Designing a minibinder against a Clostridiaceae HNH endonuclease

The target is an HNH endonuclease from Clostridiaceae, or possibly one domain of it. Its site combines helices and loops, with hydrophobic side chains beside polar ones.

Target sequence: MAQRSLRPCKQRGCKNLTRDITGYCLEHIHIYEERKAQRNKHYDKRIRYNKDKKYTKFYHSKEWERLREDILKTYNGIDIYSYYIENKIVIANTVHHIEEIKDNWDKRLDVDNLFPLSDVTHNNIHSLYSKDKKETQRLLVELLERFIKQFGISPLP

The starting binder has 63 residues: MTAEEIIEQLRELAPENAKRFEDYEARRKSRKGASKEEEEKLERQLAFFEAMLKDIRERLRRQ

The two are predicted to dock like this:
């Protein structure tokens, strides 16, 4: 087993010696751990901010707005979830990503990943995702495929 | 079914859609015919809703 060389603690003014990979002795290892935690916290905050900016930009893009309109036209403005689950004809005014863009960015423009909903139903769907995301996504895929088959919907090119 | 019959049945299940079609019908009857293309689009939309109404009624009957 190879031992690390013994070297002075990195803390200024400390005369202790250490073999630890961080270079701090047992008295001062907490300084390293505290600095590392602060760096990780700052890094995570910057990463989160940049991702939020990317998603906001996507939702305001012309590419998304055109596709959103085309999806709503394709399904005749119908909230497909309300149609099958509540036996109600409700106007769709939003398009939900079955796999959310934060979880799968590459499917953000994938027609098979886009589901027309009312705003009210969209909020209810987020609650269902919190309980069982995978089962809810499977249900939405099935409902979308059922609606397409039942009404002879022409898919987007 | 006629447009009026479809609209009447929509009033229970989809009142906002029924209102939209009522307004379109009133505009169509009052003064000018829409182009042939616009009338064909309306007829397709009404046929789509007729199919939906039949399906909803059948599903509700089975409950």
């Amino acid at each position: 087993m190879a031992q690390r060389s013994l070297r002075p603690c990195k803390q200024r003014g400390c005369k202790n010696l250490t073999r630890d990979i961080t270079g701090y002795c047992l008295e001062h290892i907490h300084i390293y751990e505290e600095r590392k935690a602060q760096r990780n916290k700052h890094y995570d905050k910057r990463i989160r901010y940049n991702k939020d900016k990317k998603y906001t930009k996507f939702y305001h893009s012309k590419e998304w707005e055109r596709l959103r309109e085309d999806i709503l036209k394709t399904y005749n403005g119908i909230d497909i979830y309300s149609y099958y689950i509540e036996n109600k004809i409700v106007i769709a005014n939003t398009v939900h990503h079955i796999e959310e863009i934060k979880d799968n960015w590459d499917k953000r423009l994938d027609v098979d990943n886009l589901f027309p909903l009312s705003d009210v139903t969209h909020n209810n769907i987020h609650s269902l995702y919190s309980k069982d995301k995978k089962e809810t996504q499977r249900l939405l895929v099935e409902l979308l495929e059922r609606f397409i088959k039942q009404f002879g919907i022409s898919p987007l090119p | 079914m006629t447009a009026e019959e479809i609209i009447e049945q929509l009033r229970e299940l989809a009142p906002e859609n029924a209102k939209r079609f009522e307004d379109y019908e009133a505009r169509r009857k009052s003064r000018k015919g829409a182009s042939k293309e616009e009338e064909e689009k309306l007829e397709r939309q009404l046929a789509f809703f007729e199919a939906m109404l039949k399906d909803i009624r059948e599903r509700l009957r089975r409950q």

All structures and binding effects here are computed, so treat them as plausible estimates that no experiment has checked.

Below, residues numbered up to 63 are the binder's, and all higher numbers are the target's. Initially the binder's third helix forms the interface, with Phe48, Ala51, Met52 and Ile56 packing against the target and Asp55 and Arg59 making hydrogen bonds. Each variant is built on and compared with the baseline, the best design so far.

The first variant combines p.Asn17Ile, p.Phe49Leu, p.Ala51Met and p.Arg59Phe. Asn17 has no steady contact, Phe49 grazes Ile78, and Ala51 rests on Phe151. Arg59 packs against Tyr83 and Tyr84 and hydrogen-bonds to Asn87 and the Tyr83 backbone, near the like-charged Arg146. The set is predicted to be severely damaging. No reliable bound arrangement emerges, so no single edit can be blamed.

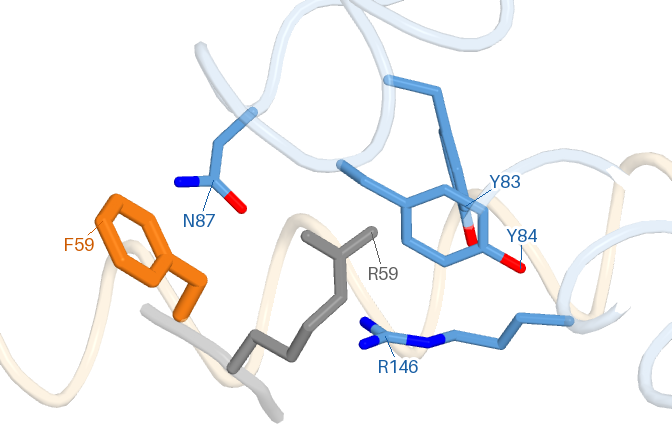
The p.Arg59Phe edit beside Tyr83, Tyr84, Asn87 and Arg146, with the old side chain gray, the new one orange and target residues blue. Each close-up shows one of several predicted models, with close polar atoms joined by dashes; the text counts only contacts that most of the models share.

In helix 3, p.Leu60Ile changes a residue that only brushes Asn87. This is predicted to be tolerated. Isoleucine makes the same marginal contact, so branching probably matters little here.

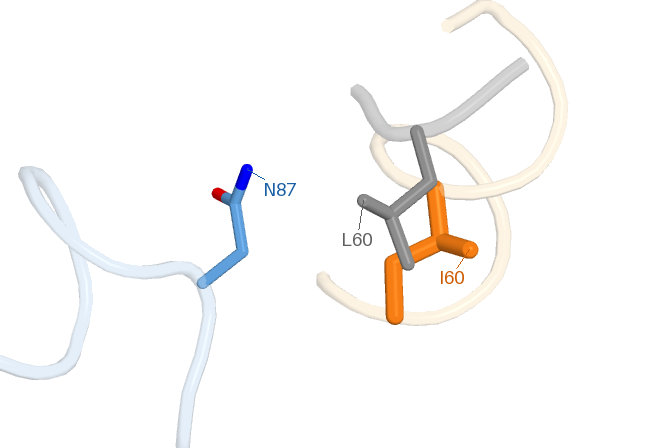
The p.Leu60Ile edit near Asn87.

Next, p.Asn17Val replaces a helix 2 residue with no steady target contact. The variant is predicted to bind more tightly and becomes the baseline. Val17 packs against Ile91, as Glu16 and Arg20 now do too. A nonpolar side chain likely helps helix 2 settle onto this hydrophobic loop residue.

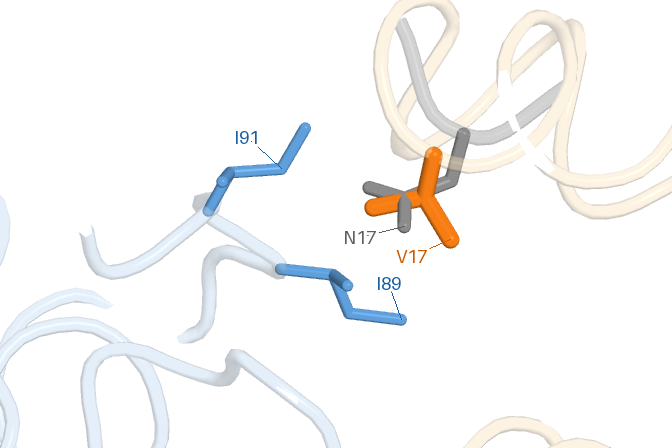
The p.Asn17Val edit with Ile89 and Ile91.

Four edits come together in p.Val17Pro, p.Met52Leu, p.Ile56Phe and p.Arg59Ala. Val17 touches Ile91; Met52 touches Ile78, Tyr83, Ile89 and Phe151; Ile56 touches Tyr83, Asn87 and Lys88; and Arg59 has its original contacts. The combination is predicted to be tolerated, leaving the baseline in place. Pro17 and Phe56 add Ile89, Leu52 loses Ile78, and Ala59 disengages. Gains may offset losses, but Arg59 appears dispensable in this combination.

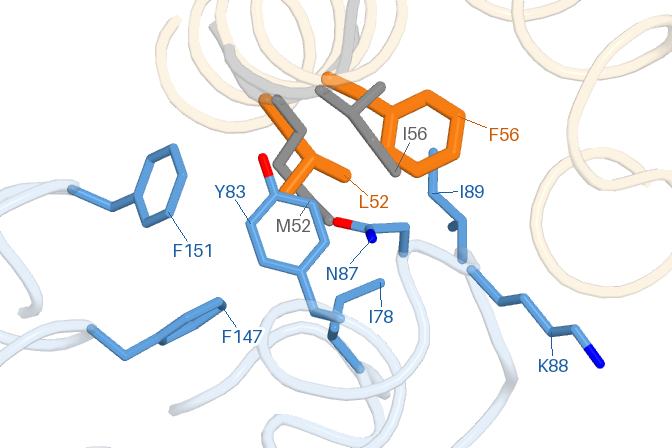
The p.Met52Leu and p.Ile56Phe edits among Ile78, Tyr83, Asn87, Lys88, Ile89, Phe147 and Phe151.

With p.Phe49Met, the edit falls on a ring that now packs against Ile78. Predicted binding is essentially unchanged. Methionine only skims Ile78 and Ile89, while Leu53 gains Ile89 and Ala51 loses Phe151, suggesting that the packing simply redistributes.

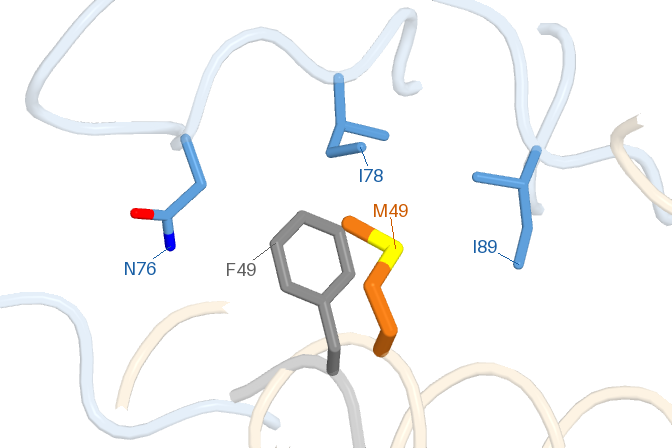
The p.Phe49Met edit with Asn76, Ile78 and Ile89.

Arg20 lies against Ile91, and p.Arg20Lys swaps it for another cation. The swap is predicted to be tolerated. Lysine hardly reaches Ile91, so that contact probably contributes little at this stage.

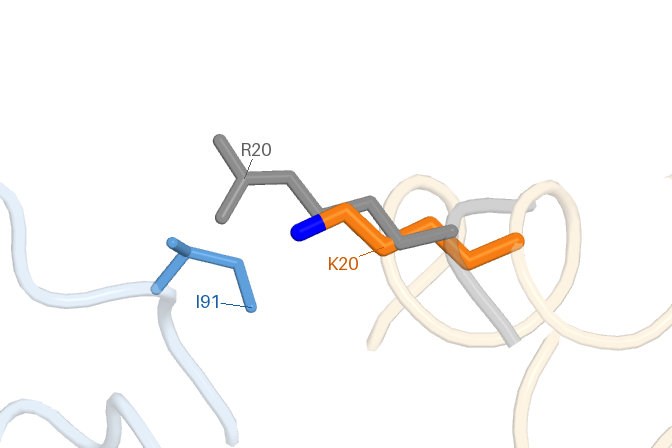
The p.Arg20Lys edit near Ile91.

In p.Gln45Arg, the old helix 3 residue just grazes Asn76. This edit is predicted to be advantageous and is carried forward. Arginine also only grazes Asn76, but Val17 gains Ile78 and Ile89, and Phe48 gains Ile153. The benefit may come from a better overall fit, which the local contact does not explain.

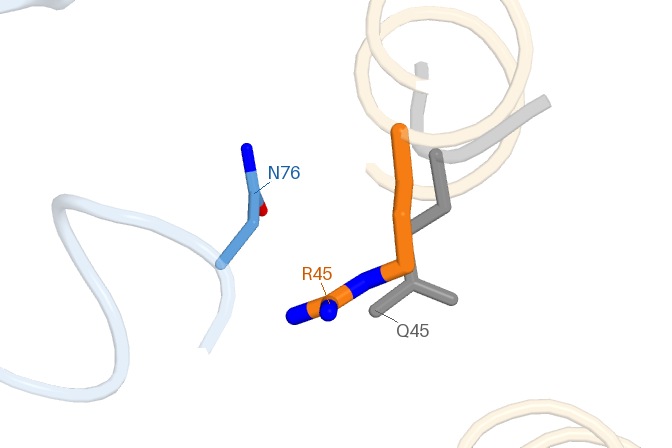
The p.Gln45Arg edit near Asn76.

Another variant joins p.Glu16Lys, p.Phe48Ile, p.Ala51Lys and p.Gln63Asn. Glu16 packs on Ile91, Ala51 on Phe151, and Phe48 against Asn76, Ile78, Phe147, Phe151 and Ile153, while Gln63 brushes Asn87. It is predicted to bind far more weakly. Ile48 keeps only Asn76, Lys51 still meets Phe151, Lys16 hardly touches Ile91, and Asn63 disengages. Losing the ring that spans the hydrophobic patch is a plausible cause, though that edit is not isolated.

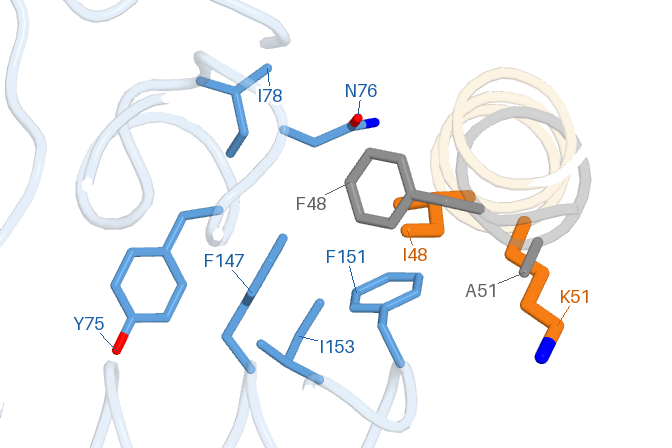
The p.Phe48Ile and p.Ala51Lys edits with Tyr75, Asn76, Ile78, Phe147, Phe151 and Ile153.

Over in helix 1, p.Leu13Ile alters a residue in faint contact with Ile89. It is predicted to be tolerated. The contact stays faint, presumably too peripheral to distinguish the isomers.

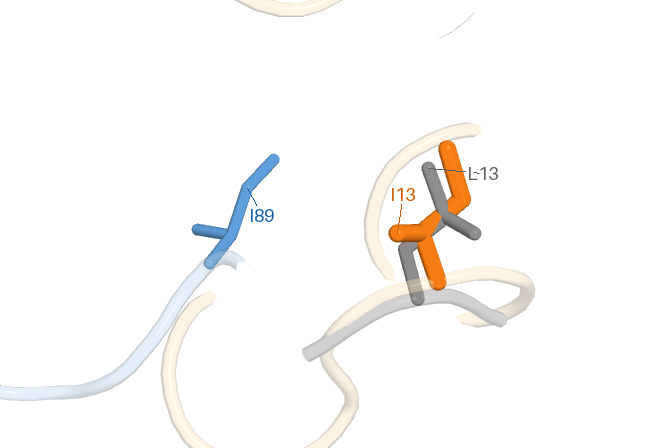
The p.Leu13Ile edit near Ile89.

Ala14, in the loop after helix 1, packs against Ile89, and p.Ala14Leu enlarges it. The edit is predicted to be highly damaging. Leucine still touches Ile89, but Val17 loses both Ile78 and Ile89. The extra bulk probably props helix 2 away from the target.

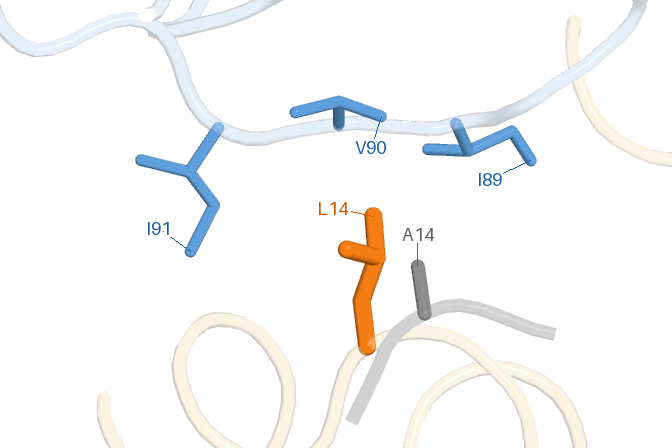
The p.Ala14Leu edit with Ile89, Val90 and Ile91.

The edit p.Asp55Gln replaces a carboxylate that hydrogen-bonds to Tyr83 and Gln150. This variant is predicted to bind much more weakly. Glutamine keeps only the Gln150 bond, and although Arg59 gains a bond to Tyr83, Val17 loses Ile78 and Phe48 loses Ile153. A short, charged acceptor likely bridges the two partners better than a longer, neutral amide.

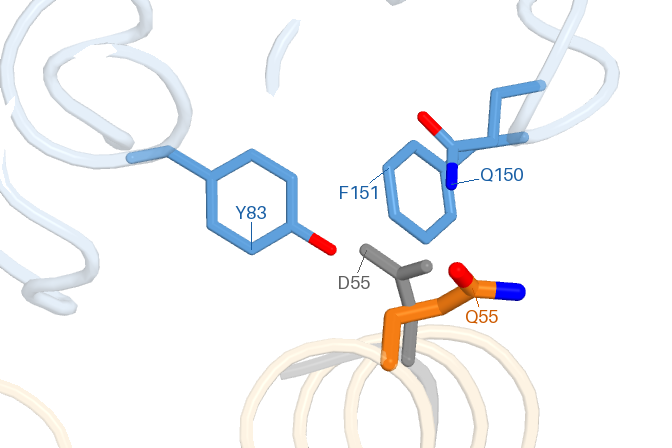
The p.Asp55Gln edit with Tyr83, Gln150 and Phe151.

Earlier in helix 3, p.Lys41Asp reverses the charge of a residue with no steady target contact. It is predicted to be advantageous and joins the baseline. Aspartate makes no steady contact either, so direct contacts cannot explain the gain; longer-range electrostatics is one possibility.

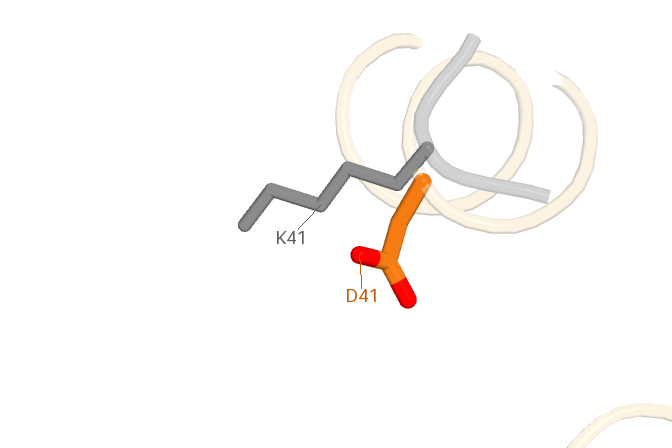
The p.Lys41Asp edit, with no target residue close enough to draw.

On its own, p.Gln63Asn shortens the terminal residue that brushes Asn87. The change is predicted to be tolerated. Asparagine brushes it too, suggesting that the other edits caused the damage in the earlier combination.

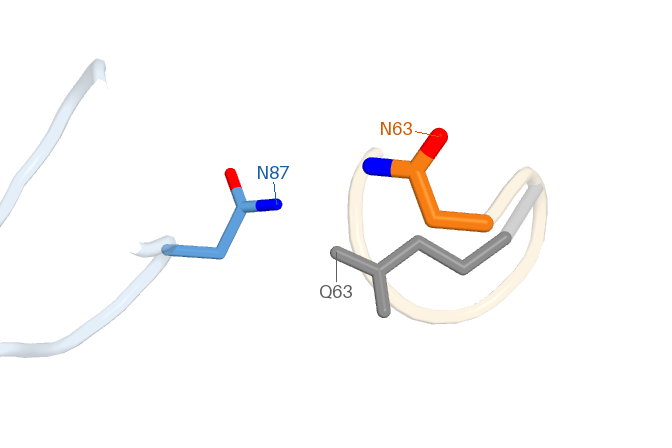
The p.Gln63Asn edit near Asn87.

In helix 2, p.Asp23Arg flips the charge of another residue lacking steady contact. The predicted effect is neutral. Arginine also stays clear of the target, which probably explains the indifference.

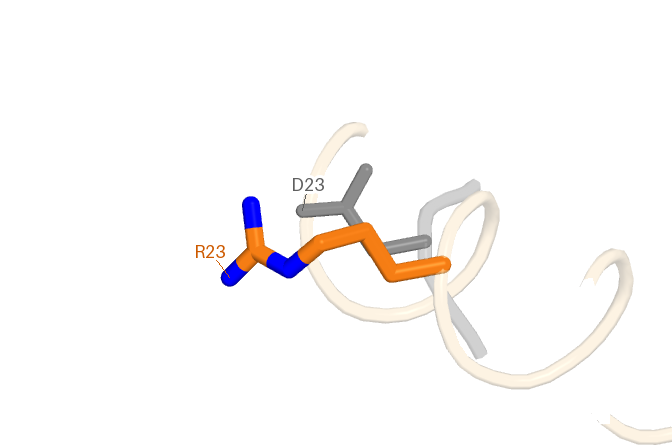
The p.Asp23Arg edit, with no target residue within drawing range.

The next variant carries p.Gln9Glu, p.Arg11Lys, p.Ala14Ser and p.Met52Leu. Gln9 and Arg11 make no steady contact, and Ala14 rests on Ile89. Met52 packs against Ile78, Tyr83, Ile89 and Phe151, and its backbone hydrogen-bonds to Tyr83. The variant is predicted to bind more tightly, and all four edits are kept. Glu9 and Lys11 remain off the interface, Leu52 keeps the packing without the hydrogen bond, and Ser14 adds a bond to the Ile89 backbone. Arg20 and Arg45 bond to the backbones of Leu72 and Lys73 respectively, while Arg59 loses its bond to the Tyr83 backbone. The new bonds may explain the gain, but no one edit can take the credit.

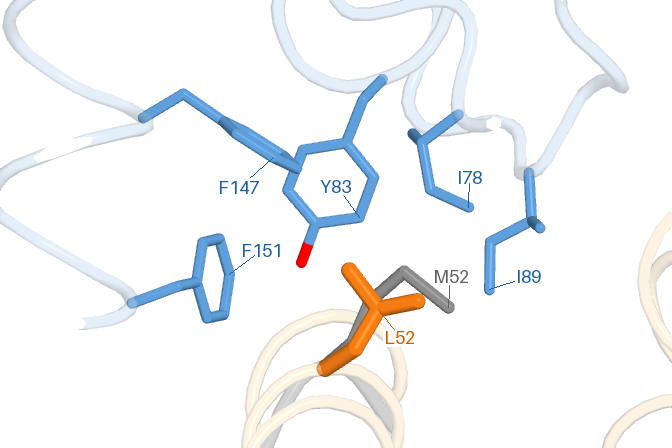
The p.Met52Leu edit among Ile78, Tyr83, Ile89, Phe147 and Phe151.

Phe49 now packs against Asn76, and p.Phe49Leu is tried alone. The edit is predicted to be damaging. Leucine has no steady contact, Val17 loses Ile78, and Arg20 and Arg45 lose their bonds to the target backbone, despite some new contacts elsewhere. Since methionine was tolerated on an earlier baseline, reach may matter more than aromaticity.

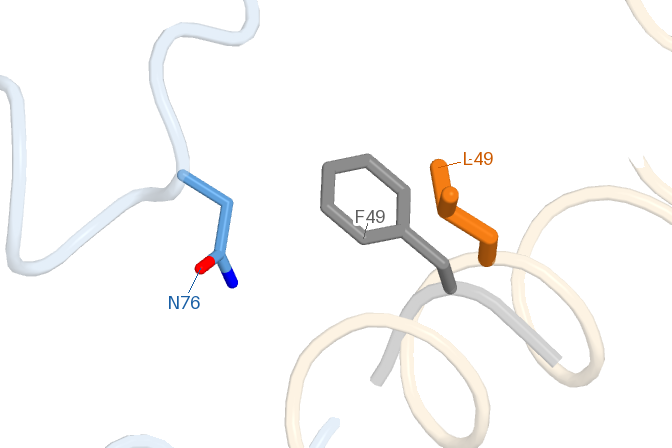
The p.Phe49Leu edit near Asn76.

With p.Val17Asn, the starting residue replaces a valine that touches Ile78, Ile89 and Ile91. This variant is predicted to bind more weakly. Asparagine keeps only Ile91, and Arg20 and Arg45 lose their hydrogen bonds to the target. A polar amide likely suits this isoleucine cluster poorly, consistent with the opposite edit.

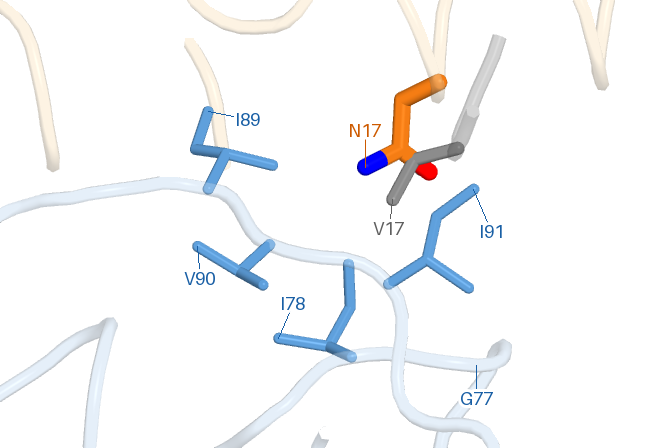
The p.Val17Asn edit with Gly77, Ile78, Ile89, Val90 and Ile91.

At position 60, p.Leu60His replaces the leucine that skims Asn87. It is predicted to be tolerated, and the baseline stands. Histidine hydrogen-bonds to the Asn87 backbone, but Arg59 loses its bond to the Tyr84 backbone and Gln63 its bond to Asn87, so the changes may cancel.

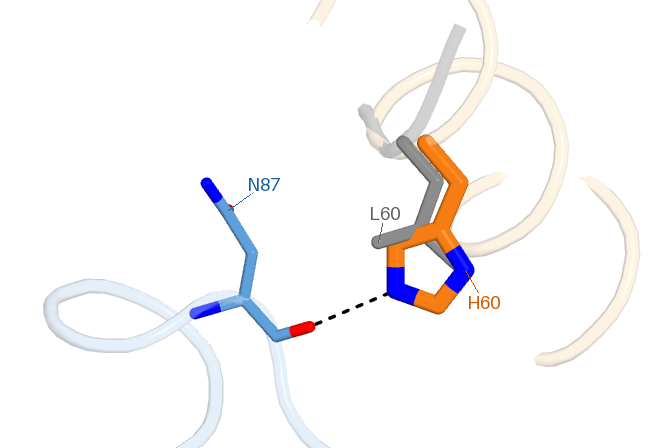
The p.Leu60His edit near Asn87.

The best design overall carries p.Gln9Glu, p.Arg11Lys, p.Ala14Ser, p.Asn17Val, p.Lys41Asp, p.Gln45Arg and p.Met52Leu. It is predicted to bind far more tightly than the start, with a confidently modelled interface.

Final sequence: MTAEEIIEELKELSPEVAKRFEDYEARRKSRKGASKEEEEDLERRLAFFEALLKDIRERLRRQ

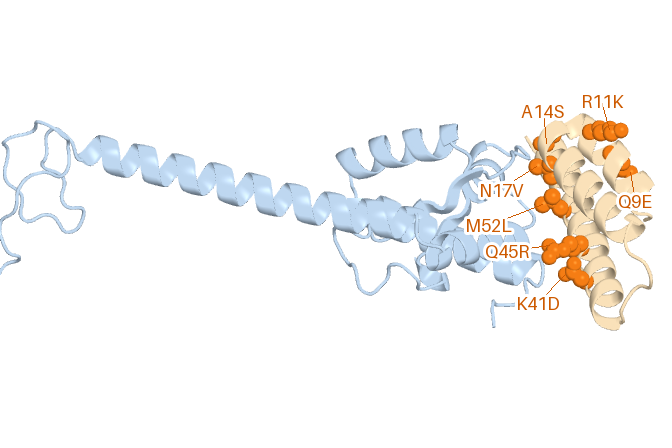
The whole final complex, with the target pale blue, the binder pale orange and side chains that differ from the start as orange spheres.

For this target, the predictions favor a hydrophobic center with well-placed hydrogen bonds around it. Phe48 spans Ile78, Phe147, Phe151 and Ile153, with leucine or methionine at 52 and a hydrophobic residue at 56 covering Tyr83 and Ile89. They favor valine at 17 against the isoleucine cluster, a small alanine or serine at 14, a long nonpolar side chain at 49, and Asp55 bridging Tyr83 and Gln150. Arg45 and Asp41 are also favored, for less clear reasons, while positions 13, 23, 60 and 63 accept the replacements tried. They argue against bulk at 14, asparagine at 17, leucine at 49 and glutamine at 55, and more tentatively against removing the ring at 48.